Target: Cytosolic fatty-acid binding proteins domain-containing protein

Target sequence: MEPFLGSWQLETSENFDNVLKELGVGFLTRQVYRISKPTFTVSRLEGCKYKMRSESTFKTTEFEFKLGEEFEEETPDGRTVKSTITIKGGTLKQVQVGEKTTYIDRVVEGNQLKTVSHLHPNFHHPPAFSCLQTPFFISVQVVQVGDVVSTRIYVKI

Starting binder: NGLIRRIRRRIRRRMMQITFDEIQRVDREAYRLQMRLWRVIQQNPHMSRRVRREIRRLQRQIMEKQMILMPLGTILIILMNMP

In silico complex, binder last:
Amino acid sequence: MEPFLGSWQLETSENFDNVLKELGVGFLTRQVYRISKPTFTVSRLEGCKYKMRSESTFKTTEFEFKLGEEFEEETPDGRTVKSTITIKGGTLKQVQVGEKTTYIDRVVEGNQLKTVSHLHPNFHHPPAFSCLQTPFFISVQVVQVGDVVSTRIYVKI
Amino acid sequence: NGLIRRIRRRIRRRMMQITFDEIQRVDREAYRLQMRLWRVIQQNPHMSRRVRREIRRLQRQIMEKQMILMPLGTILIILMNMP
């Protein structure tokens, strides 16, 4: 946990809009997330507990956890999920189990915290907006069959 | 005067958070209705009288959610631009 402790400022975000679409986040909400630059803080508490806090102009979320123990989380995008956080090979791994399962991997490299999020695909739920708006409907569906992946980079502050 | 500015910024931030929470809730409801509408259309290529009635019902519900979202979005923009 030591490399992850402290405060981190979001610098870049790639493909996050598509992860949010897959999670059922509406259009207006996604526009707010596009301009959000949260601060992410990881703290050590007593008794082998940790706290993660995400703060932005629009929303503050936080939770406490022990490594390997399941806990309930309200995500920044408003879902209630069951989360488990572990460490493997220097990677901080989080699994969020809800209507859809989200995997979040965090790695510290120098002064950067790299966060990669991906979703396990669901067979009966293509993005309706993308499918309905393009004359190449079949092509769009094929592109969206694989996992949806986002990369967000934070810088140490 | 610095105390007053600090209090006003805290209140504005709290109002933005409350407004955004409501936007998230209603926006998700609208999205779920849009997905349900899409499924009804895809699963019923023969537009029976019953299916057309269900489509119109879903369209009205979606419009109701959008009517709530528009002023909420406006409020959020106003709050973002307050001194």

All structures and binding changes here are computed predictions, not experimental observations.

## Step 1: F20L and D27V

With F20L and D27V, the binder is predicted to form its complex far less readily. Both positions lie in its first helix, where Phe20 nestles among the target's Thr29, Val32, Tyr33, Phe58 and Lys59, and Asp27 hydrogen-bonds to Thr29 and the target backbone from Phe27 to Thr29. Leucine offers less surface, and valine's side chain cannot hydrogen-bond. The variant has no reliable placement, and the starting design remains the current lead.

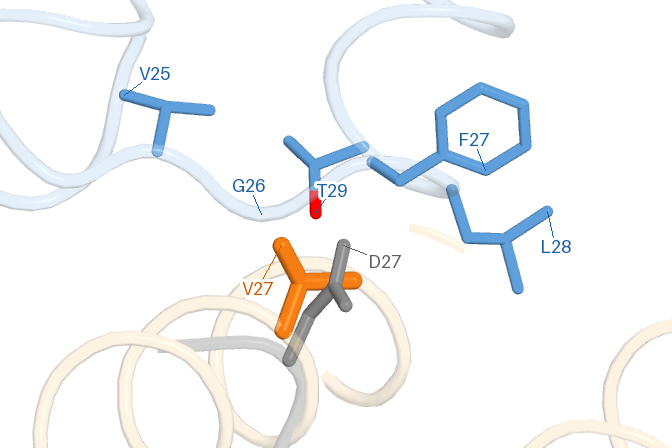
D27V overlaid on the earlier pose near target residues Gly26 to Thr29, with the old side chain gray, the new one orange and the target's residues blue. Only one of the repeated predictions is pictured each time, with dashes for its possible hydrogen bonds; the text goes by what most predictions agree on, which may be fewer bonds.

## Step 2: R28F and M80W

The predicted outcome of R28F and M80W is a loss of target engagement. Arg28, in the binder's first helix, forms a salt bridge with the target's Asp77 and hydrogen-bonds to its backbone at Leu23 and Asp77. Phenylalanine only grazes the target's Gly24. In the second helix, Trp80 keeps methionine's contacts with the target's Ile35 and Phe58 and adds Thr57, so the lost polar bonds are the likelier cause.

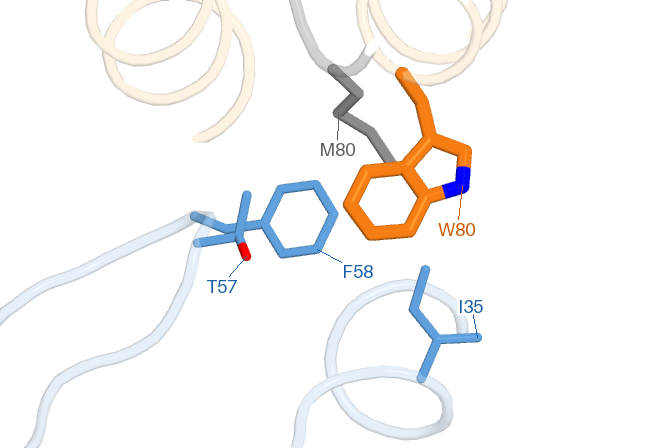
M80W beside the target's Ile35, Thr57 and Phe58.

## Step 3: F20W and D21E

What F20W and D21E do, in the prediction, is sharply reduce binding. The binder's Asp21 forms a salt bridge with the target's Lys59. Glutamate keeps the charge but lengthens the side chain, while tryptophan may be too bulky for the space Phe20 fills. With no dependable pose, both explanations are tentative.

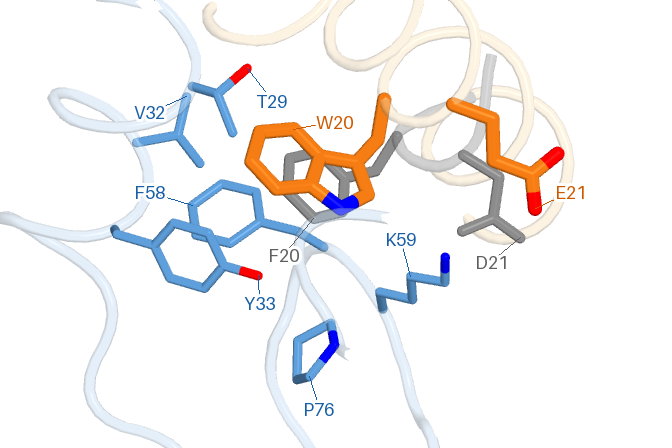
F20W and D21E with the target's Thr29, Val32, Tyr33, Phe58 and Lys59.

## Step 4: D27L and L76N

Relative to the current lead, D27L and L76N give a much poorer predicted binder. Leucine cannot make the hydrogen bonds of the binder's Asp27, and asparagine puts a polar group where Leu76, in the second helix, rests against the target's Phe58. Either mismatch could matter, and the complex is too uncertain to tell.

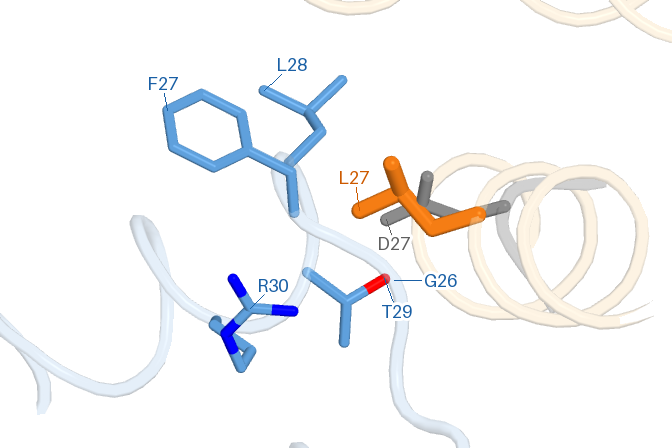
D27L overlaid on the earlier pose beside target residues Gly26 to Arg30.

## Step 5: F20L and D21E

If the binder takes F20L and D21E, its complex is expected to form far less readily. Again no trustworthy pose emerges. The pair removes the ring that meets the target's Tyr33 and Phe58 and lengthens the acid that pairs with its Lys59. Keeping one position hydrophobic and the other negative appears insufficient.

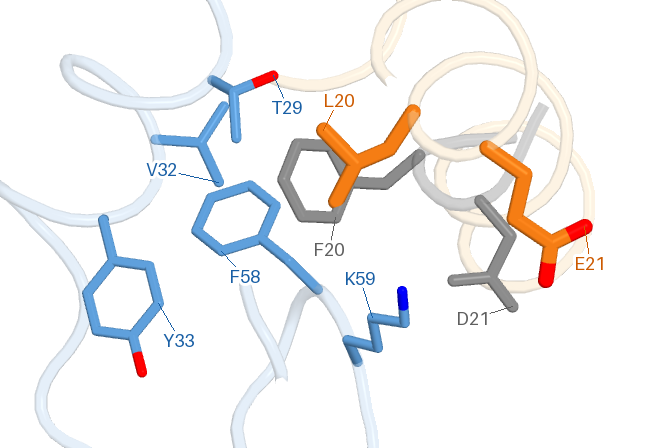
F20L and D21E with the target's Val32, Tyr33, Phe58 and Lys59.

## Step 6: F20L and Q24E

For target engagement, F20L and Q24E bring a large predicted loss. The binder's Leu20 still meets the target's Val32, Phe58 and Lys59, but no longer Thr29 or Tyr33. One turn along the helix, Glu24 trades glutamine's hydrogen bonds to the target's Tyr33, Lys59 and Pro76 backbone for a salt bridge with Lys59. That bridge and a new hydrogen bond from the binder's Arg13 to the target's Thr60 apparently cannot compensate.

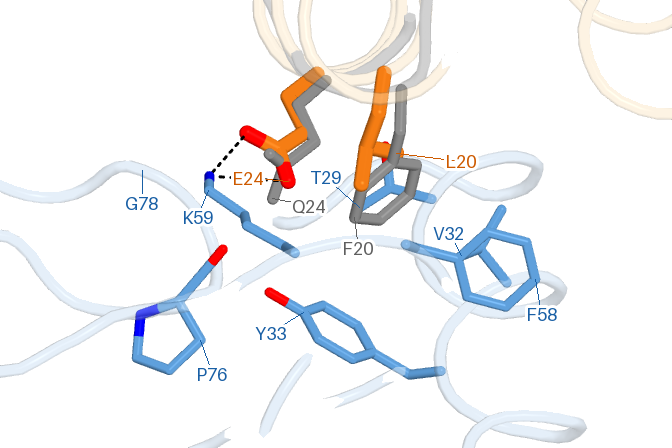
Q24E and F20L with the target's Thr29, Tyr33, Phe58, Lys59 and Pro76.

## Step 7: D27L and R28Q

D27L and R28Q, in short, greatly reduce predicted binding. Leucine removes the acid that bonds to the target backbone around Leu28, and glutamine removes the charge that pairs with the target's Asp77. Weakening these neighboring polar attachments together may be why the binder finds no clear position.

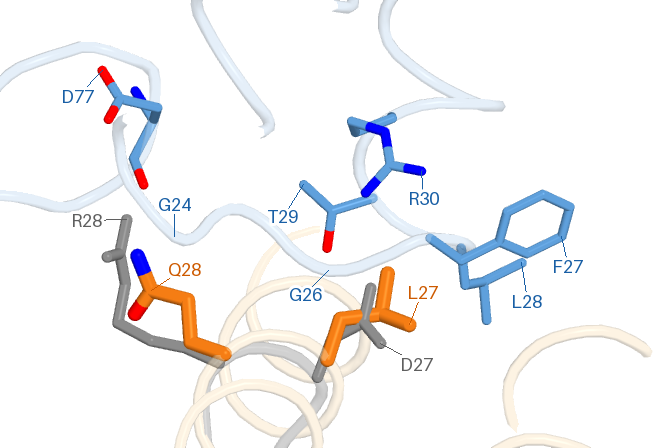
D27L and R28Q overlaid on the earlier pose near the target's Gly24, Phe27, Leu28, Thr29 and Asp77.

## Step 8: I23H and G73P

Compared with the current lead, I23H and G73P make a far poorer predicted binder. The binder's Ile23 lies against the target's Leu28, which Gly73 in the second helix just brushes. Histidine is a more polar neighbor for leucine, and proline tends to break helices, so the interface or the fold could suffer. No reliable pose is available to distinguish them.

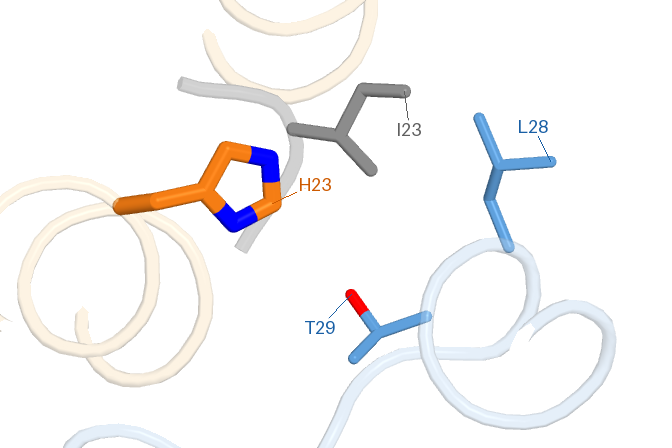
I23H overlaid on the earlier pose beside the target's Leu28 and Thr29.

## Step 9: R13V and F20D

Given R13V and F20D, the complex is predicted to form much less readily. Arg13, earlier in the binder's first helix, only skims the target's Thr57, so it has little contact to lose. Replacing Phe20 with a small charged group beside the target's Val32 and Phe58 is the more plausible cause, though the variant's placement is unresolved.

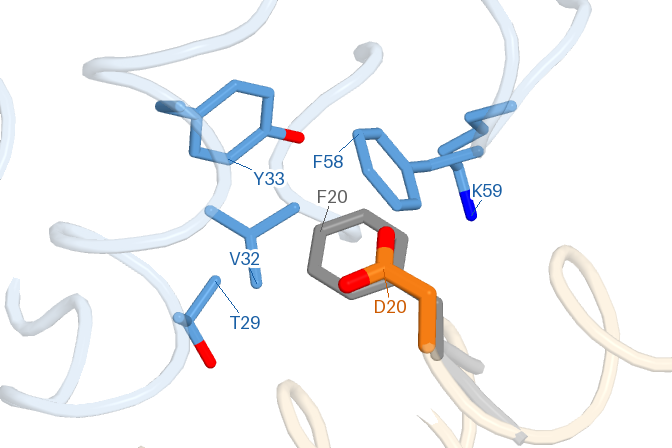
F20D overlaid on the earlier pose among the target's Thr29, Val32, Tyr33, Phe58 and Lys59.

## Step 10: D21E and M80V

The computed result of D21E and M80V is weaker engagement. The binder's Glu21 makes no lasting target contact, so the salt bridge to Lys59 is gone despite the unchanged charge. The shorter Val80 keeps the target's Phe58 but loses Ile35. Side-chain length may matter at either position.

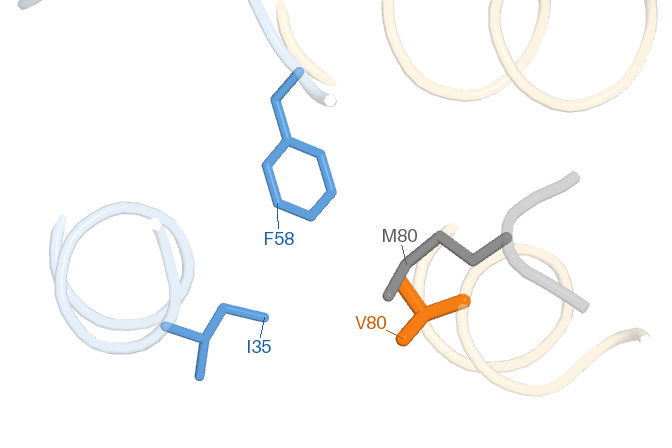
M80V beside the target's Ile35 and Phe58.

## Step 11: I23W and Q24E

What I23W and Q24E do is cut predicted binding steeply. Tryptophan puts a large ring where the binder's Ile23 meets the target's Leu28. Glutamate brings a negative charge near the target's Lys59, but also near its acidic Asp77. Crowding and repulsion are both possible, though there is no credible pose to check.

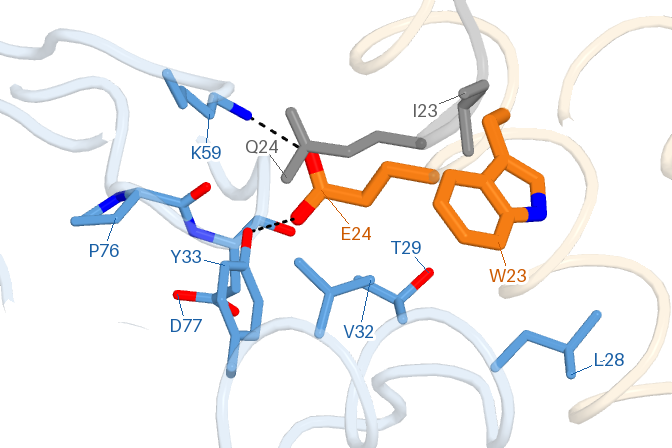
Q24E and I23W with the target's Leu28, Thr29, Tyr33, Lys59 and Asp77.

## Step 12: F20N and M80L

Against the current lead, F20N and M80L yield a poorer predicted binder. Of the ring's former partners, the binder's Asn20 keeps only the target's Phe58, now also hydrogen-bonding to its backbone. Leu80 loses the target's Ile35, and the binder's Asp27 and Arg28 give up some backbone bonds. The new hydrogen bond may soften the loss, but the contacts do not clearly explain why it is milder than with Leu20.

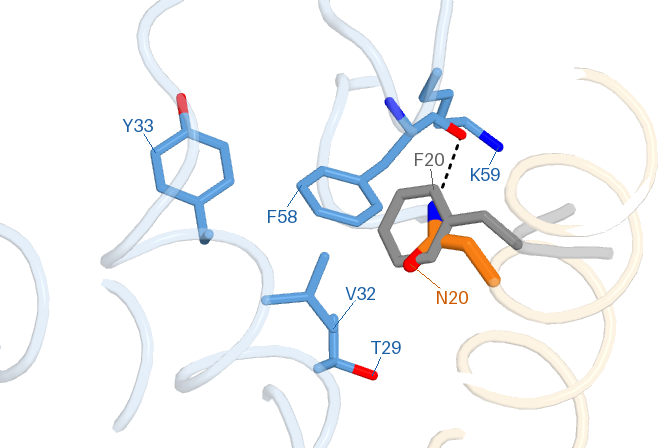
F20N among the target's Thr29, Val32, Tyr33, Phe58 and Lys59.

## Step 13: Q24I and Q34E

With Q24I and Q34E, the binder is predicted to form its complex more readily. Ile24 gives up glutamine's hydrogen bonds and only lightly touches the target's Thr29, Tyr33, Lys59 and Pro76 to Gly78. Position 34, further along the first helix, has no persistent target contact before or after. The binder's Tyr31 gains the target's Gly26, while its Met80 loses Ile35.

These contacts do not explain the gain well. A nonpolar residue at 24 may cost less to shield from water, but neither edit is tested alone. Both carry forward into the current lead.

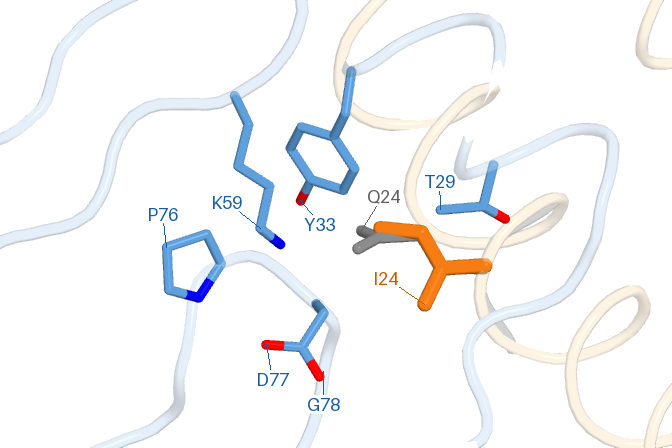
Q24I with the target's Thr29, Tyr33, Lys59, Pro76, Asp77 and Gly78.

## Step 14: Q17G and F20Y

The predicted outcome of Q17G and F20Y is a large loss of engagement. In the current lead, the binder's Gln17 hydrogen-bonds to the target's Thr60; glycine loses this and may loosen the first helix. Tyr20 keeps most of phenylalanine's partners but not the target's Tyr33. The binder's Arg28 also loses its Asp77 salt bridge and its backbone bonds to Leu23 and Gly24, suggesting that the disturbance travels along the helix.

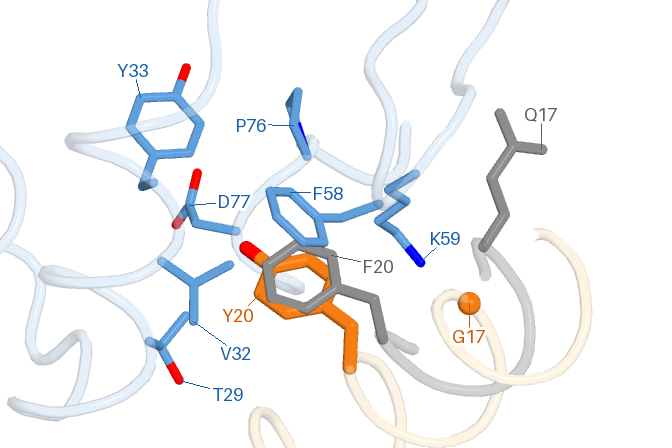
F20Y and Q17G with the target's Thr29, Val32, Tyr33, Phe58 and Lys59.

## Step 15: R13E and I23T

In effect, R13E and I23T reduce predicted binding. The binder's Arg13 hydrogen-bonds to the target's Ser56 backbone in the current lead, whereas glutamate holds no stable contact. Thr23 still meets the target's Leu28, though with less nonpolar surface, and the binder's Leu76 leaves the target's Phe58. Poorer hydrophobic packing may contribute.

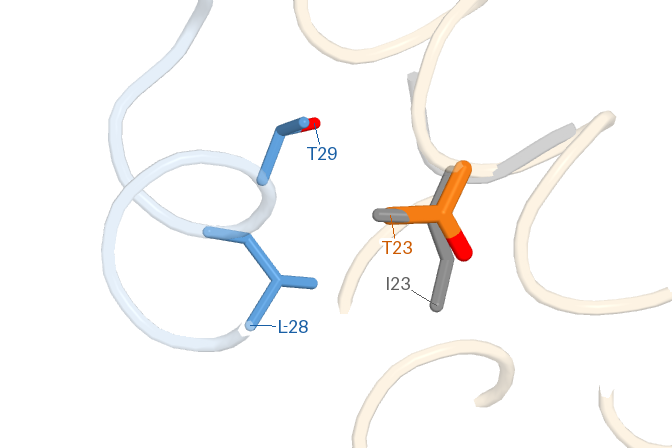
I23T beside the target's Leu28 and Thr29.

## Step 16: F20H and W38S

Relative to the current lead, F20H and W38S make a much poorer predicted binder. The smaller, more polar ring of the binder's His20 loses the target's Thr29 and Tyr33, and its Arg28 loses backbone bonds to the target's Leu23, Gly24 and Asp77. Position 38, late in the first helix, has no sustained contact either way. Histidine is therefore the stronger suspect, though an effect of serine on the fold is possible.

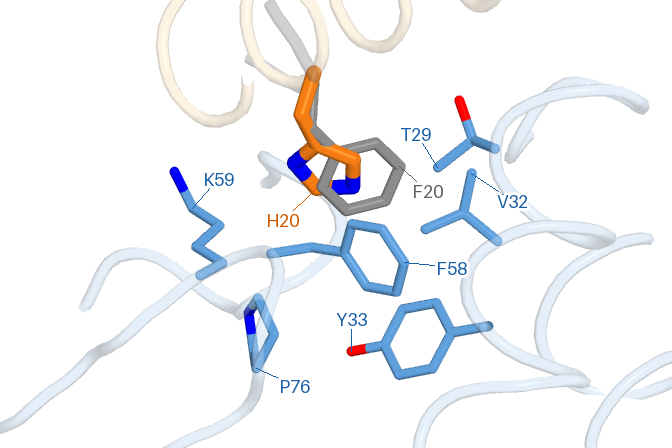
F20H among the target's Thr29, Val32, Tyr33, Phe58 and Lys59.

## Step 17: F20G and Q42Y

If the binder carries F20G and Q42Y, its complex is expected to form far less readily, and no convincing pose is found. Gln42, toward the end of the first helix, only grazes the target's Phe137. Glycine at 20 removes the whole side chain that meets the target's Val32, Tyr33 and Phe58, which probably matters more.

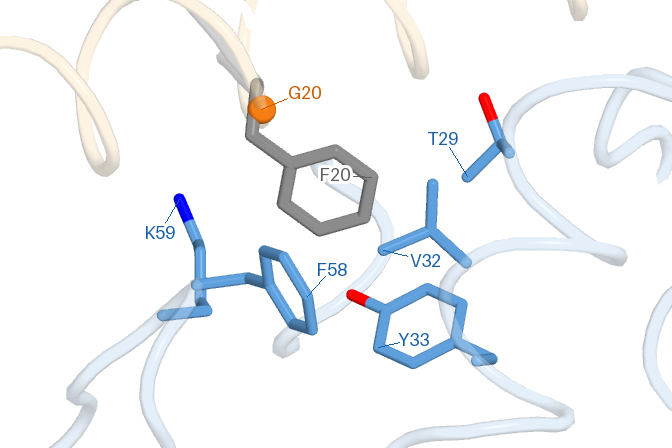
F20G overlaid on the earlier pose among the target's Thr29, Val32, Tyr33, Phe58 and Lys59.

## Step 18: D27S and R28Q

For engagement, D27S and R28Q bring a large computed loss. The binder's Ser27 just brushes the target's Thr29 and makes none of aspartate's hydrogen bonds. Gln28 stays near the target's Gly24 and Asp77 but loses arginine's backbone bonds and salt bridge, and the binder shifts position. Polarity alone seems inadequate here, without the original reach and charge.

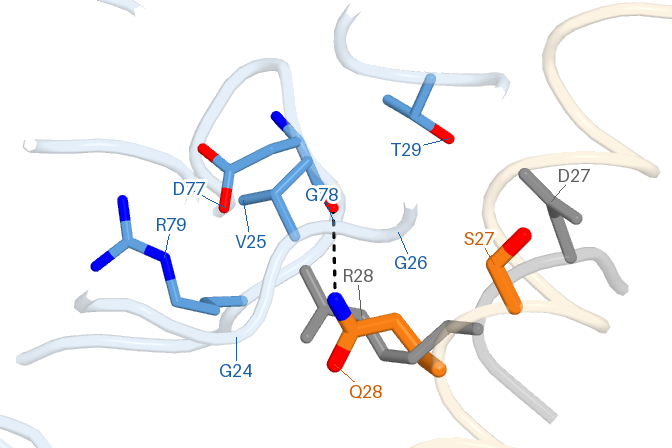
R28Q and D27S with the target's Gly24, Gly26, Thr29, Asp77 and Arg79.

## Step 19: R13I and D27E

What R13I and D27E do, in the prediction, is boost binding. The binder's Glu27 preserves aspartate's hydrogen bonds to the target's Thr29 and the Phe27 to Thr29 backbone. These residues begin a helix, where exposed backbone NH groups typically suit an acid. Ile13 gives up the bond to the target's Ser56 and only skims Thr57.

Elsewhere, the binder's Gln17 bonds to the target's Thr57 backbone and its Ile24 settles against Thr29 and Asp77, while its Arg28 loses the Asp77 backbone bond. The longer acid may let the helix sit better, but the credit cannot be divided. Both edits carry forward.

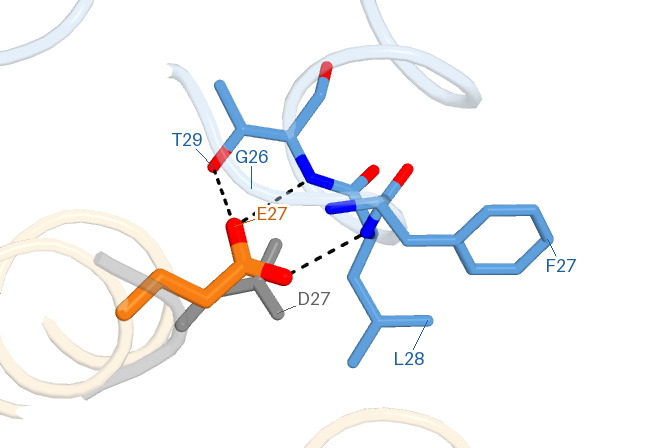
D27E beside the target's Gly26, Phe27, Leu28 and Thr29.

## What the predictions favor

The best design combines R13I, Q24I, D27E and Q34E. Its predicted binding is far better than the starting design's, and its interface is modelled with confidence.

Final binder: NGLIRRIRRRIRIRMMQITFDEIIRVEREAYRLEMRLWRVIQQNPHMSRRVRREIRRLQRQIMEKQMILMPLGTILIILMNMP

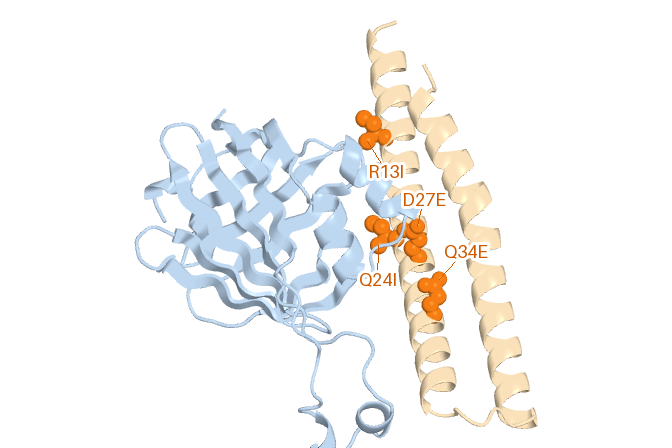
The whole final complex, with the target pale blue, the binder pale orange and side chains that differ from the start as orange spheres.

The predictions favor a first helix that pairs hydrophobic packing with well-placed charges, although every edit was tested alongside another. Binder position 20 is best left as phenylalanine, among the target's Thr29, Val32, Tyr33, Phe58 and Lys59. Every variant replacing it fares worse, even with another aromatic residue. Position 27 favors aspartate or glutamate to cap the target helix at Phe27 to Thr29.

Around these, the favored binder residues are Arg28 for the target's Leu23 and Gly24 backbone, Asp21 for its Lys59, Ile23 for its Leu28, and Ile24 for its Thr29, Lys59 and Asp77. Gln17 bonds to the target's Thr57 backbone, while the binder's Met16, Leu76 and Met80 provide nonpolar cover for Phe58.

The predictions argue against uncharged side chains at 27 or 28, glutamate at 21 or 24, and polar or bulky replacements at 23. They also give no support to putting glycine or proline into the binder's helices.